Side-chain recognition between a minibinder and a bacterial nuclease

The target is a putative pre-16S rRNA nuclease from bacteria.

Target sequence: MKYLGVDFGMKRAGLAVSQGQLATPWKTVEGKGWLDLAEKISQIVSEENFEKIVVGLPEGQMGKKVQKFINLLLKKSLDVVSADETLTSKGAFKLMITTGKGKEKRKSDDAVAAALILQNYLDELTG

Starting minibinder, 77 residues: SIPAKIREIERIIDAIPDPRFREKMRREFQQFVAEVYNYVASQGGSADAKSFALAKLERQEGRLLRRIKRNEERLRQ

Structure prediction before any mutation:
């Protein structure tokens, strides 16, 4: 099964991919706003034939926006699930983001965060 | 190294007494290894990709050991 992992933000999303066992960072997508970003991700899902989309769901106000993104994808009949973020996933992400600065590093960090989200989901499927 | 870590994990799988569980773990790990090599190749064999892959293999080993222990406890009951 071909999976897409998404770390959705206001104007930027990190993307990760898997064929079922290993999640790897892929790229970052930028949009003019969350709706434009959601449409771009929907196009990528269609073009790359992703079969399941895993979206990280943080708590608080950002979680409300992520839920709107998820609902939009569900309305397009995409197979979308949310994955709760954990301190273990955040801890590893935080350690990785301390090693660089600049625009290209922030894009790399977004894709790595998406891979952490997707990997945790895949691991939970097998126990 | 990536090949050395893979061999270590394969030895752990080979030592699993329950043949059905052993074969399930072997199939899952073989797919995981294929995905590791695909990723490293996609990144041109870079040091960063190899470091990422090795960390994921170490994580996978830890998960495997916990699953083996859980399966052994289940069989004792």
């Amino acid at each position: 099964m071909k999976y897409l992992g998404v770390d959705f933000g206001m104007k930027r999303a990190g993307l990760a991919v898997s064929q079922g066992q290993l999640a790897t960072p892929w790229k970052t997508v930028e949009g003019k706003g969350w709706l434009d970003l959601a449409e771009k991700i929907s196009q990528i899902v269609s073009e790359e034939n992703f079969e399941k989309i895993v979206v990280g769901l943080p708590e608080g106000q950002m979680g409300k926006k992520v839920q709107k993104f998820i609902n939009l994808l569900l309305k397009k009949s995409l197979d979308v699930v949310s994955a709760d973020e954990t301190l273990t996933s955040k801890g590893a992400f935080k350690l990785m983001i301390t090693t660089g600065k600049g625009k290209e590093k922030r894009k790399s960090d977004d894709a790595v965060a998406a891979a952490l989200i997707l990997q945790n989901y895949l691991d939970e499927l097998t126990g | 190294s990536i090949p050395a870590k893979i061999r270590e994990i394969e030895r752990i799988i080979d030592a699993i007494p329950d043949p059905r569980f052993r074969e399930k773990m072997r199939r899952e790990f073989q797919q995981f290894v294929a995905e590791v090599y695909n990723y490293v190749a996609s990144q041109g064999g870079s040091a960063d990709a190899k470091s990422f892959a090795l960390a994921k293999l170490e994580r996978q080993e830890g998960r495997l050991l916990r699953r083996i222990k859980r399966n052994e406890e289940r069989l004792r009951q």

The site includes the target's Gln19 to Pro25 segment, largely a loop, and a helix end bearing Asp123 and Thr126. The binder meets it with helices 2 and 3. All structures here are computed, and each effect on binding is a model's judgment of the interface, not a measurement. Every variant is compared with its parent, the best design so far.

1. Q31R and S51R replace a binder glutamine lying against target Gln21 and a serine with no stable contact. The predicted effect is strongly negative, and the binder cannot be placed reliably. Disturbed packing at Gln21 is a possible cause, but the mutations are not separated.

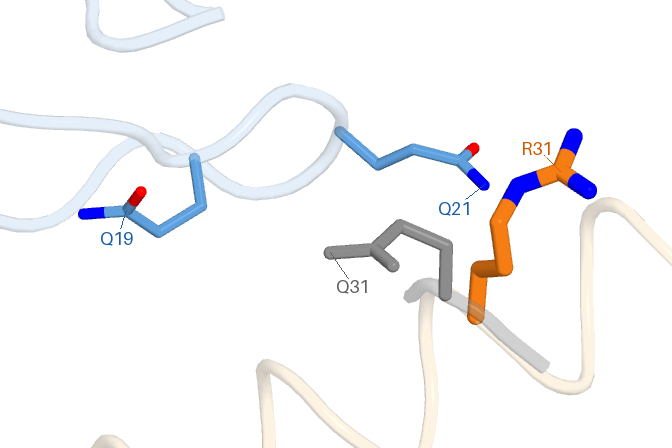
Q31R near Gln19 and Gln21, with the old side chain gray, the new one orange and target residues blue. In every panel, a dashed line is a polar contact in that particular model; the discussion ignores those that don't recur across predictions.

2. Q31Y, K56W and R63S alter residues that meet target Gln21, Leu22, and Asp123 with Thr126, respectively. Predicted binding is greatly reduced, leaving the binding mode uncertain. Two bulky rings and the removal of a salt-bridging arginine could each contribute.

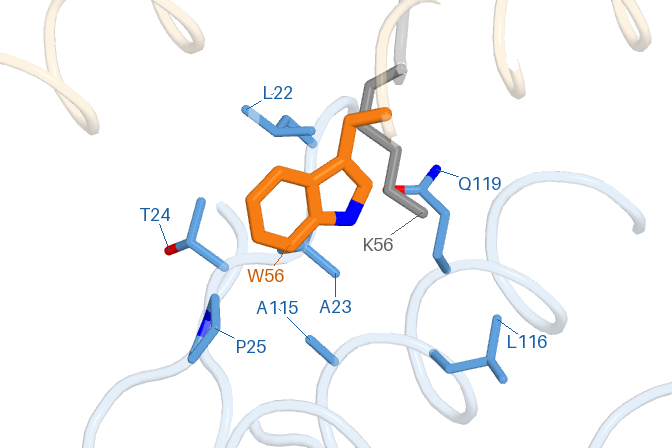
K56W among target residues including Leu22, Leu116 and Gln119.

3. F32Y adds a hydroxyl to a ring resting on target Gln21 and Leu22. The variant is a far poorer predicted binder, with no dependable pose. In these surroundings, the hydroxyl may be hard to accommodate or to supply with a hydrogen-bond partner.

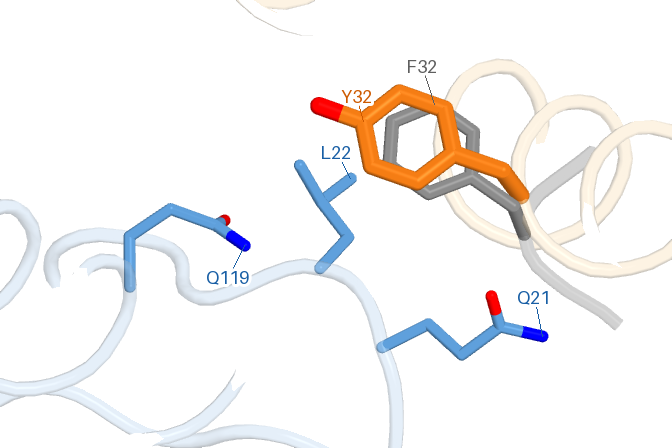
F32Y beside target Gln21, Leu22 and Gln119.

4. E35F replaces a glutamate hydrogen-bonded to the target backbone at Gln19, Gln21 and Leu22. The modelled interface deteriorates sharply and loses its defined geometry. A carboxylate can gather several backbone NH groups of a loop, whereas a phenyl ring cannot, so an anchor is probably lost.

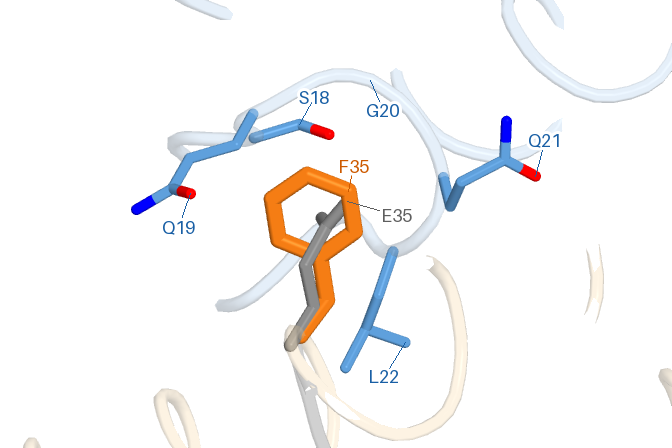
E35F, superposed on the parent's pose, at target Ser18 to Leu22.

5. S51R and F52Y change the noncontacting serine and a phenylalanine set against target Thr24 and Pro25. Predicted binding is improved, and this variant becomes the parent. Tyr52 retains the packing and adds a hydrogen bond to the backbone of target Ala23, while Arg51 finds no lasting partner. The new bond is a plausible explanation, although neither mutation is tested alone.

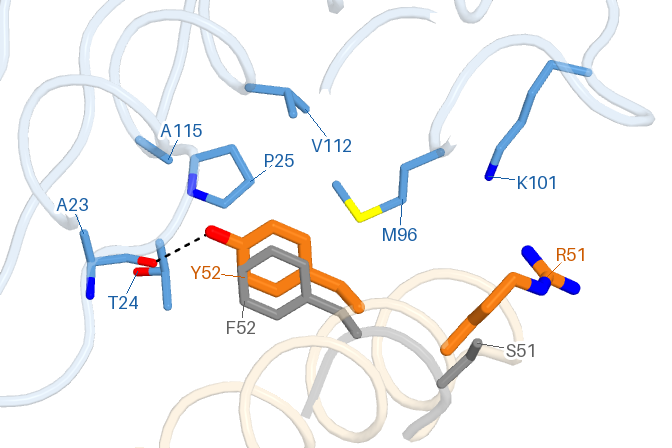
F52Y and S51R with target residues including Ala23, Thr24, Pro25 and Met96.

6. P3E replaces a helix 1 proline that lies away from the target. The predicted effect is positive, and the mutation is carried forward. Glu3 makes no stable contact either, but binder Glu28 now touches target Gln21, and binder Glu35 bonds to target Ser18. Glutamate near the start of a helix may steady the fold, though no direct contact explains the gain.

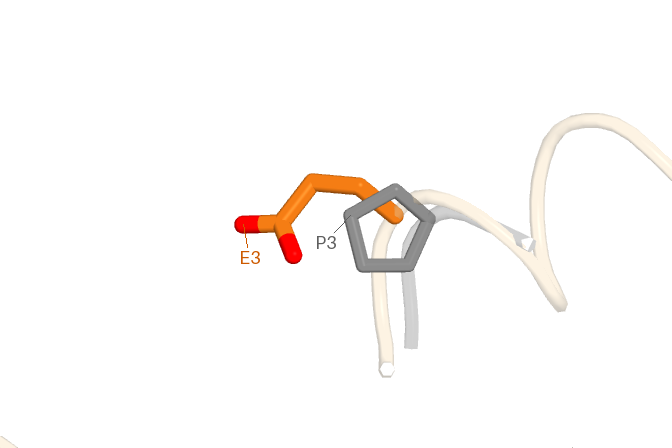
P3E, with no target residue near enough to draw.

7. Q31R and F32Y change neighbors that both touch target Gln21, with Phe32 also reaching Leu22. Together they are predicted to weaken binding greatly. The new side chains keep those partners, but the contacts just gained by binder Glu28 and Glu35 disappear, suggesting a less exact fit to the loop.

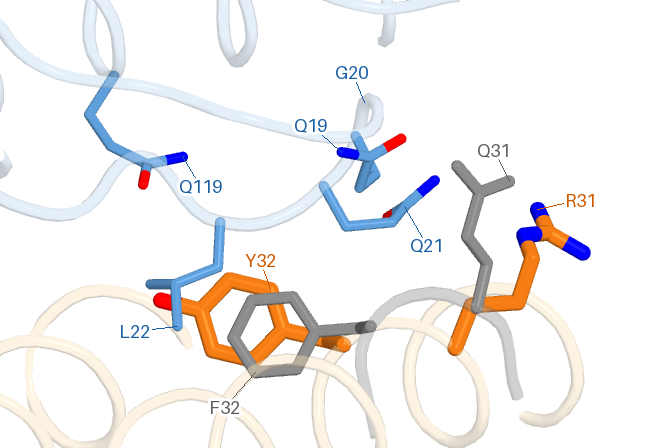
F32Y and Q31R beside target Gln19 to Leu22 and Gln119.

8. V36E puts a carboxylate where valine touches target Leu22. The result is a much poorer predicted binder whose placement is unresolved. Burying a charge against leucine probably costs hydration with nothing gained in return.

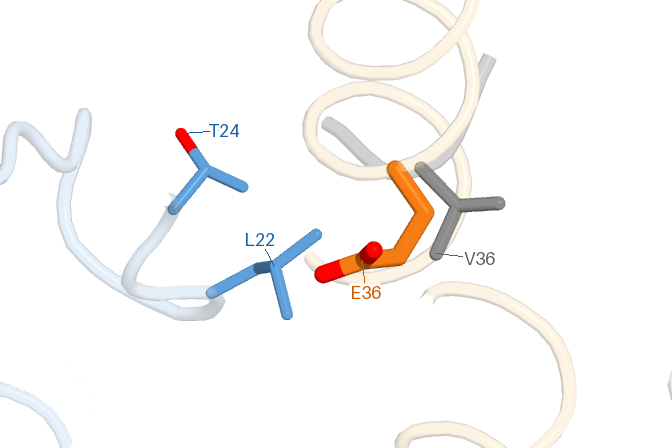
V36E, superposed on the parent's pose, near target Leu22 and Thr24.

9. F32Y, K56M and Q60F alter two residues touching target Leu22 and a glutamine that only grazes Gln21. Predicted binding is essentially unchanged, and the parent stays. Tyr32 keeps the old packing, Met56 reaches target Leu22, Phe93 and Gln119, and Phe60 has no steady partner. New hydrogen bonds elsewhere, to target Ile97 and Thr99, come with the loss of binder Glu35's bonds to Ser18 and Gln19, so gains and losses may cancel.

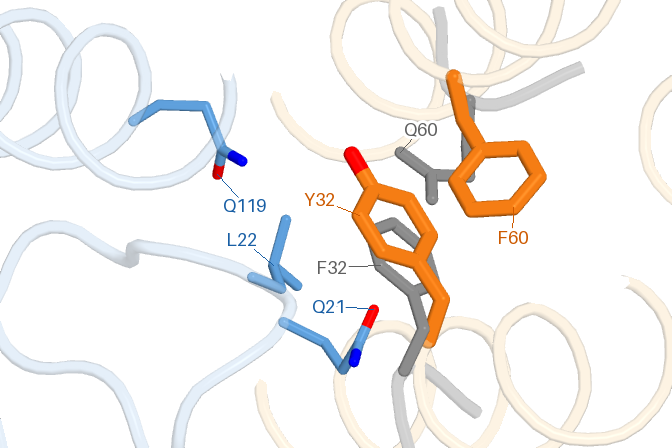
F32Y and Q60F with target Gln21, Leu22 and Gln119.

10. Q31A shortens a side chain touching target Gln21, and R63Y replaces an arginine that forms a salt bridge with Asp123 and hydrogen bonds to its backbone and to Thr126. The modelled interface deteriorates markedly. Ala31 scarcely reaches Gln21, while Tyr63 bonds to target Thr126 and Gly127 but leaves Asp123. Thinner loop packing, the missing charge pair, or both may be responsible.

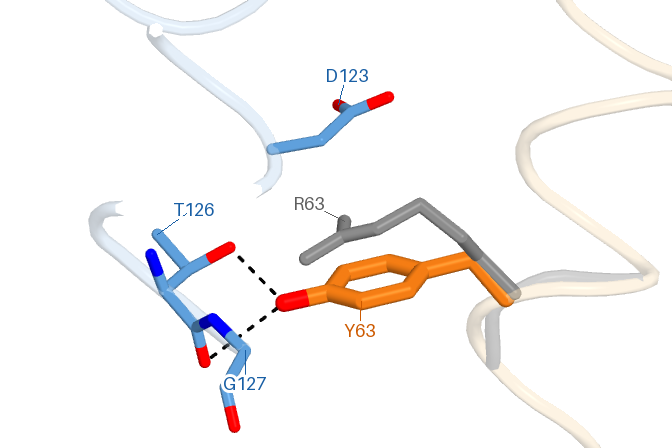
R63Y beside target Asp123, Thr126 and Gly127.

11. F32Y, R59H and R63K change the ring on target Gln21 and Leu22 and both arginines paired with Asp123; Arg59 also bonds to target Asn120 in this parent. Predicted binding is reduced. Tyr32 packs as before, His59 makes only a hydrogen bond to Asp123, and Lys63 keeps its salt bridge without the backbone bond. Binder Glu35 also loses bonds, so sparser polar networks are a likely cause.

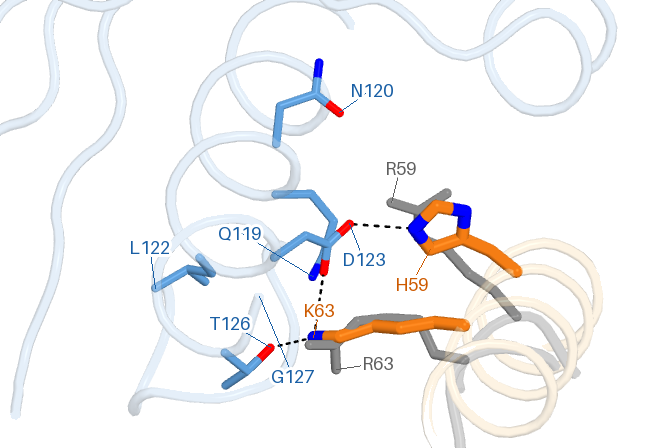
R63K and R59H with target residues including Asn120, Asp123 and Thr126.

12. E35M exchanges the glutamate bonded to target Ser18 and the loop backbone for a nonpolar chain of similar length. The predicted effect is severely negative, and no trustworthy pose emerges. As with phenylalanine, filling the space apparently cannot replace the carboxylate's hydrogen bonds.

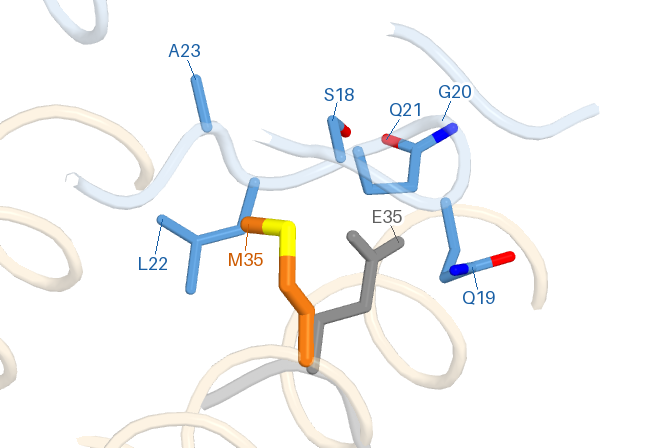
E35M, superposed on the parent's pose, at target Ser18 to Ala23.

13. Q31N, R63K and R70K are conservative changes opposite target Gln21, Asp123 with Thr126, and Gly127, respectively. The variant is a far poorer predicted binder. Asn31 hardly meets Gln21, Lys63 again lacks the bond to the Asp123 backbone, and Lys70 still bonds to Gly127. Binder Arg67 also releases target Thr126, so several small losses may be adding up.

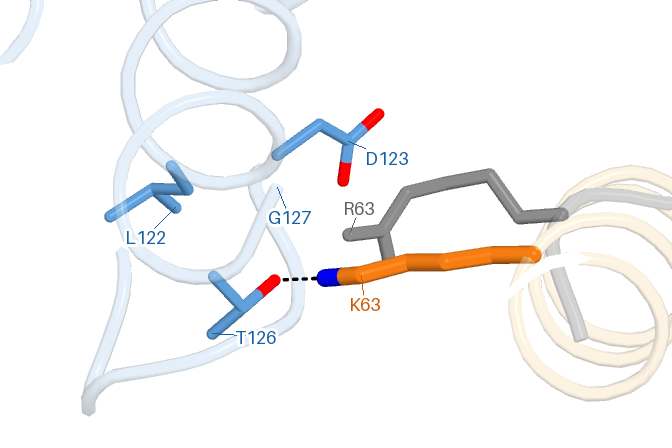
R63K near target Leu122, Asp123, Thr126 and Gly127.

14. E35R reverses the charge that holds the target loop, while R59K changes a partner of Asn120 and Asp123. The pair is predicted to weaken binding drastically, and the complex is poorly defined. Arginine cannot accept hydrogen bonds from backbone NH groups, an explanation consistent with the other position 35 variants, although Lys59 may contribute.

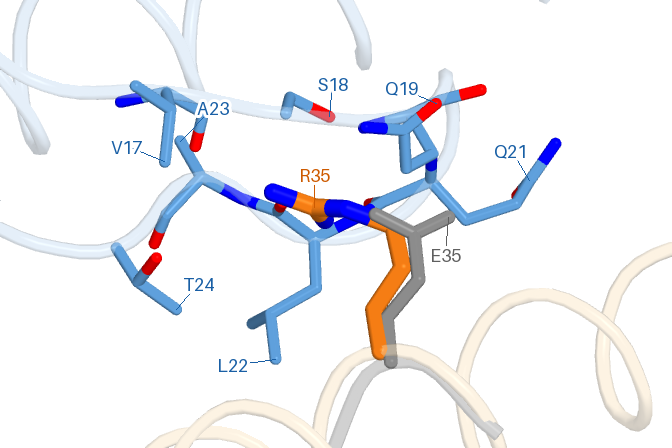
E35R, superposed on the parent's pose, near target Ser18, Gln19, Gln21 and Leu22.

15. Q31T, Y39T and K56Y replace residues lying against target Gln21, Thr24 with Pro25, and Leu22, respectively. Predicted binding is much reduced, with no reliable arrangement of the chains. The threonines may be too short to preserve packing, or Tyr56 too bulky.

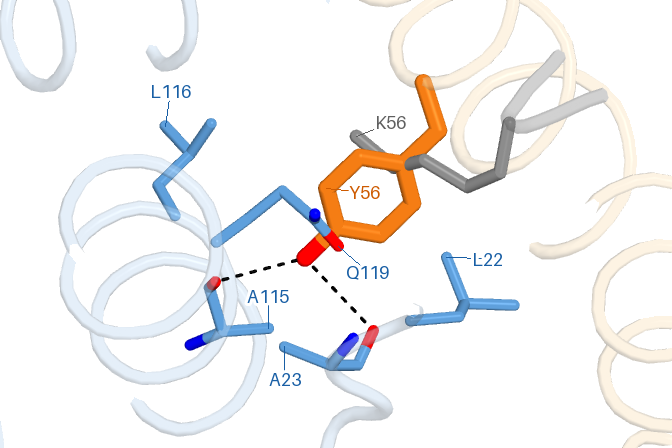
K56Y among target Leu22, Ala23, Ala115, Leu116 and Gln119.

16. F32Y, V36L and K56M all alter residues touching target Leu22. The modelled interface improves, and the variant becomes the parent. Each new side chain keeps that contact, and Met56 extends to target Phe93 and Gln119, which binder Tyr52 and Arg59 respectively now touch too. A fuller hydrophobic patch is the likely benefit. Variant 9 shares Tyr32 and Met56, which points toward Leu36, but it also carries Phe60, so the credit cannot be assigned.

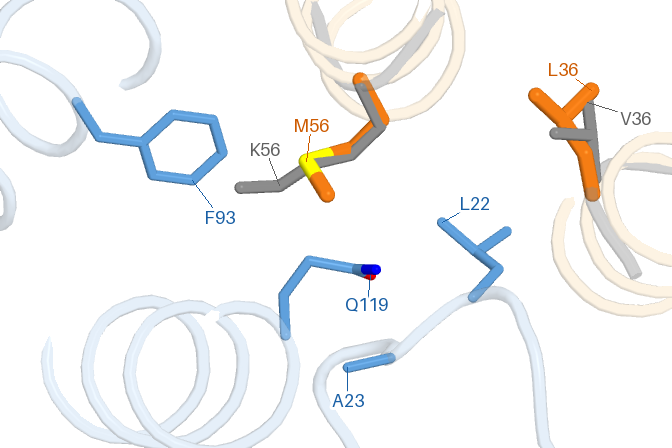
K56M and V36L, with the earlier binder superposed, near target Leu22, Ala23, Phe93 and Gln119.

17. E28T replaces the glutamate resting on target Gln21 with a shorter, branched residue. The predicted effect is negative. Thr28 only brushes Gln21, and binder Glu35 loses its hold on target Ser18 and Gln19. The longer side chain may help seat the loop against Glu35.

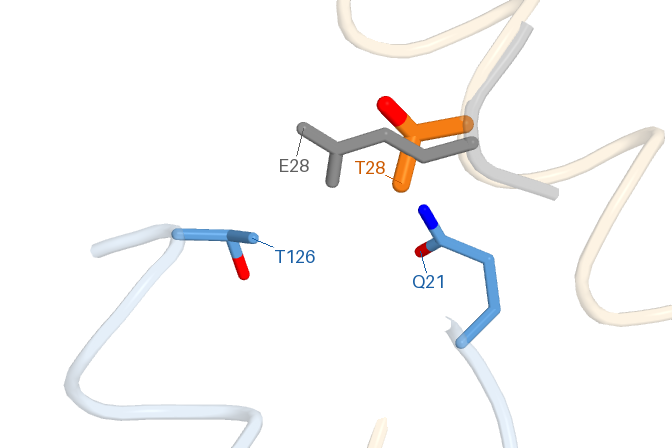
E28T with target Gln21 and Thr126.

18. R63P puts proline in helix 3 in place of the arginine bonded to target Asp123 and Thr126. This variant is a poorer predicted binder. Pro63 touches Asp123 without any polar bond, and binder Glu35 loses part of its loop network. The lost salt bridge probably matters, and helix distortion might explain the distant changes.

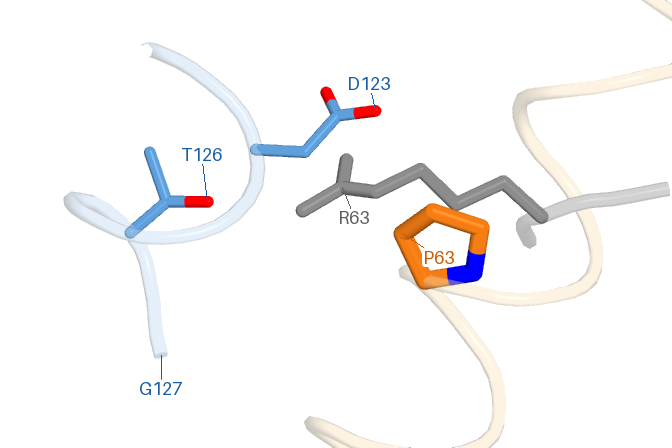
R63P beside target Asp123, Thr126 and Gly127.

The best design overall is variant 16, carrying P3E, F32Y, V36L, S51R, F52Y and K56M. It is a far better predicted binder than the starting design, and its interface is modelled with confidence.

Final sequence: SIEAKIREIERIIDAIPDPRFREKMRREFQQYVAELYNYVASQGGSADAKRYALAMLERQEGRLLRRIKRNEERLRQ

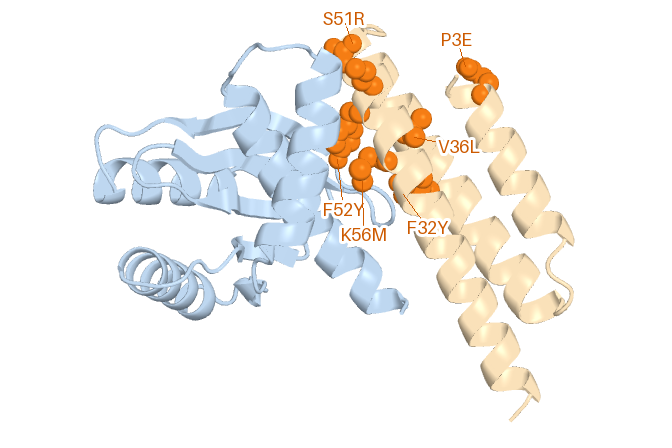
The final complex, with the target pale blue, the binder pale orange and side chains that differ from the start as orange spheres.

Against this target, the predictions favor a glutamate at binder position 35 to accept hydrogen bonds from Ser18 and the loop backbone; aromatic, nonpolar and basic replacements all fare badly. They also favor Glu28 and Gln31 against target Gln21. Every variant altering Gln31 is a much poorer predicted binder, although none alters it alone.

Around target Leu22, the preferred surface is uncharged: Tyr32, Leu36 and Met56, the last reaching Phe93 and Gln119. Tyr32 depends on context, avoiding a predicted loss only in variants that also contain Met56. Binder Tyr39 and Tyr52 cover target Thr24 and Pro25, with Tyr52 also bonding to the Ala23 backbone.

At the target's helix end, the predictions favor arginines at binder positions 59 and 63 for Asp123, while Arg67 and Arg70 bond to the terminal backbone. They argue against an acid at position 36, threonine at 28 and proline at 63, and, less certainly, against large aromatic rings at 56.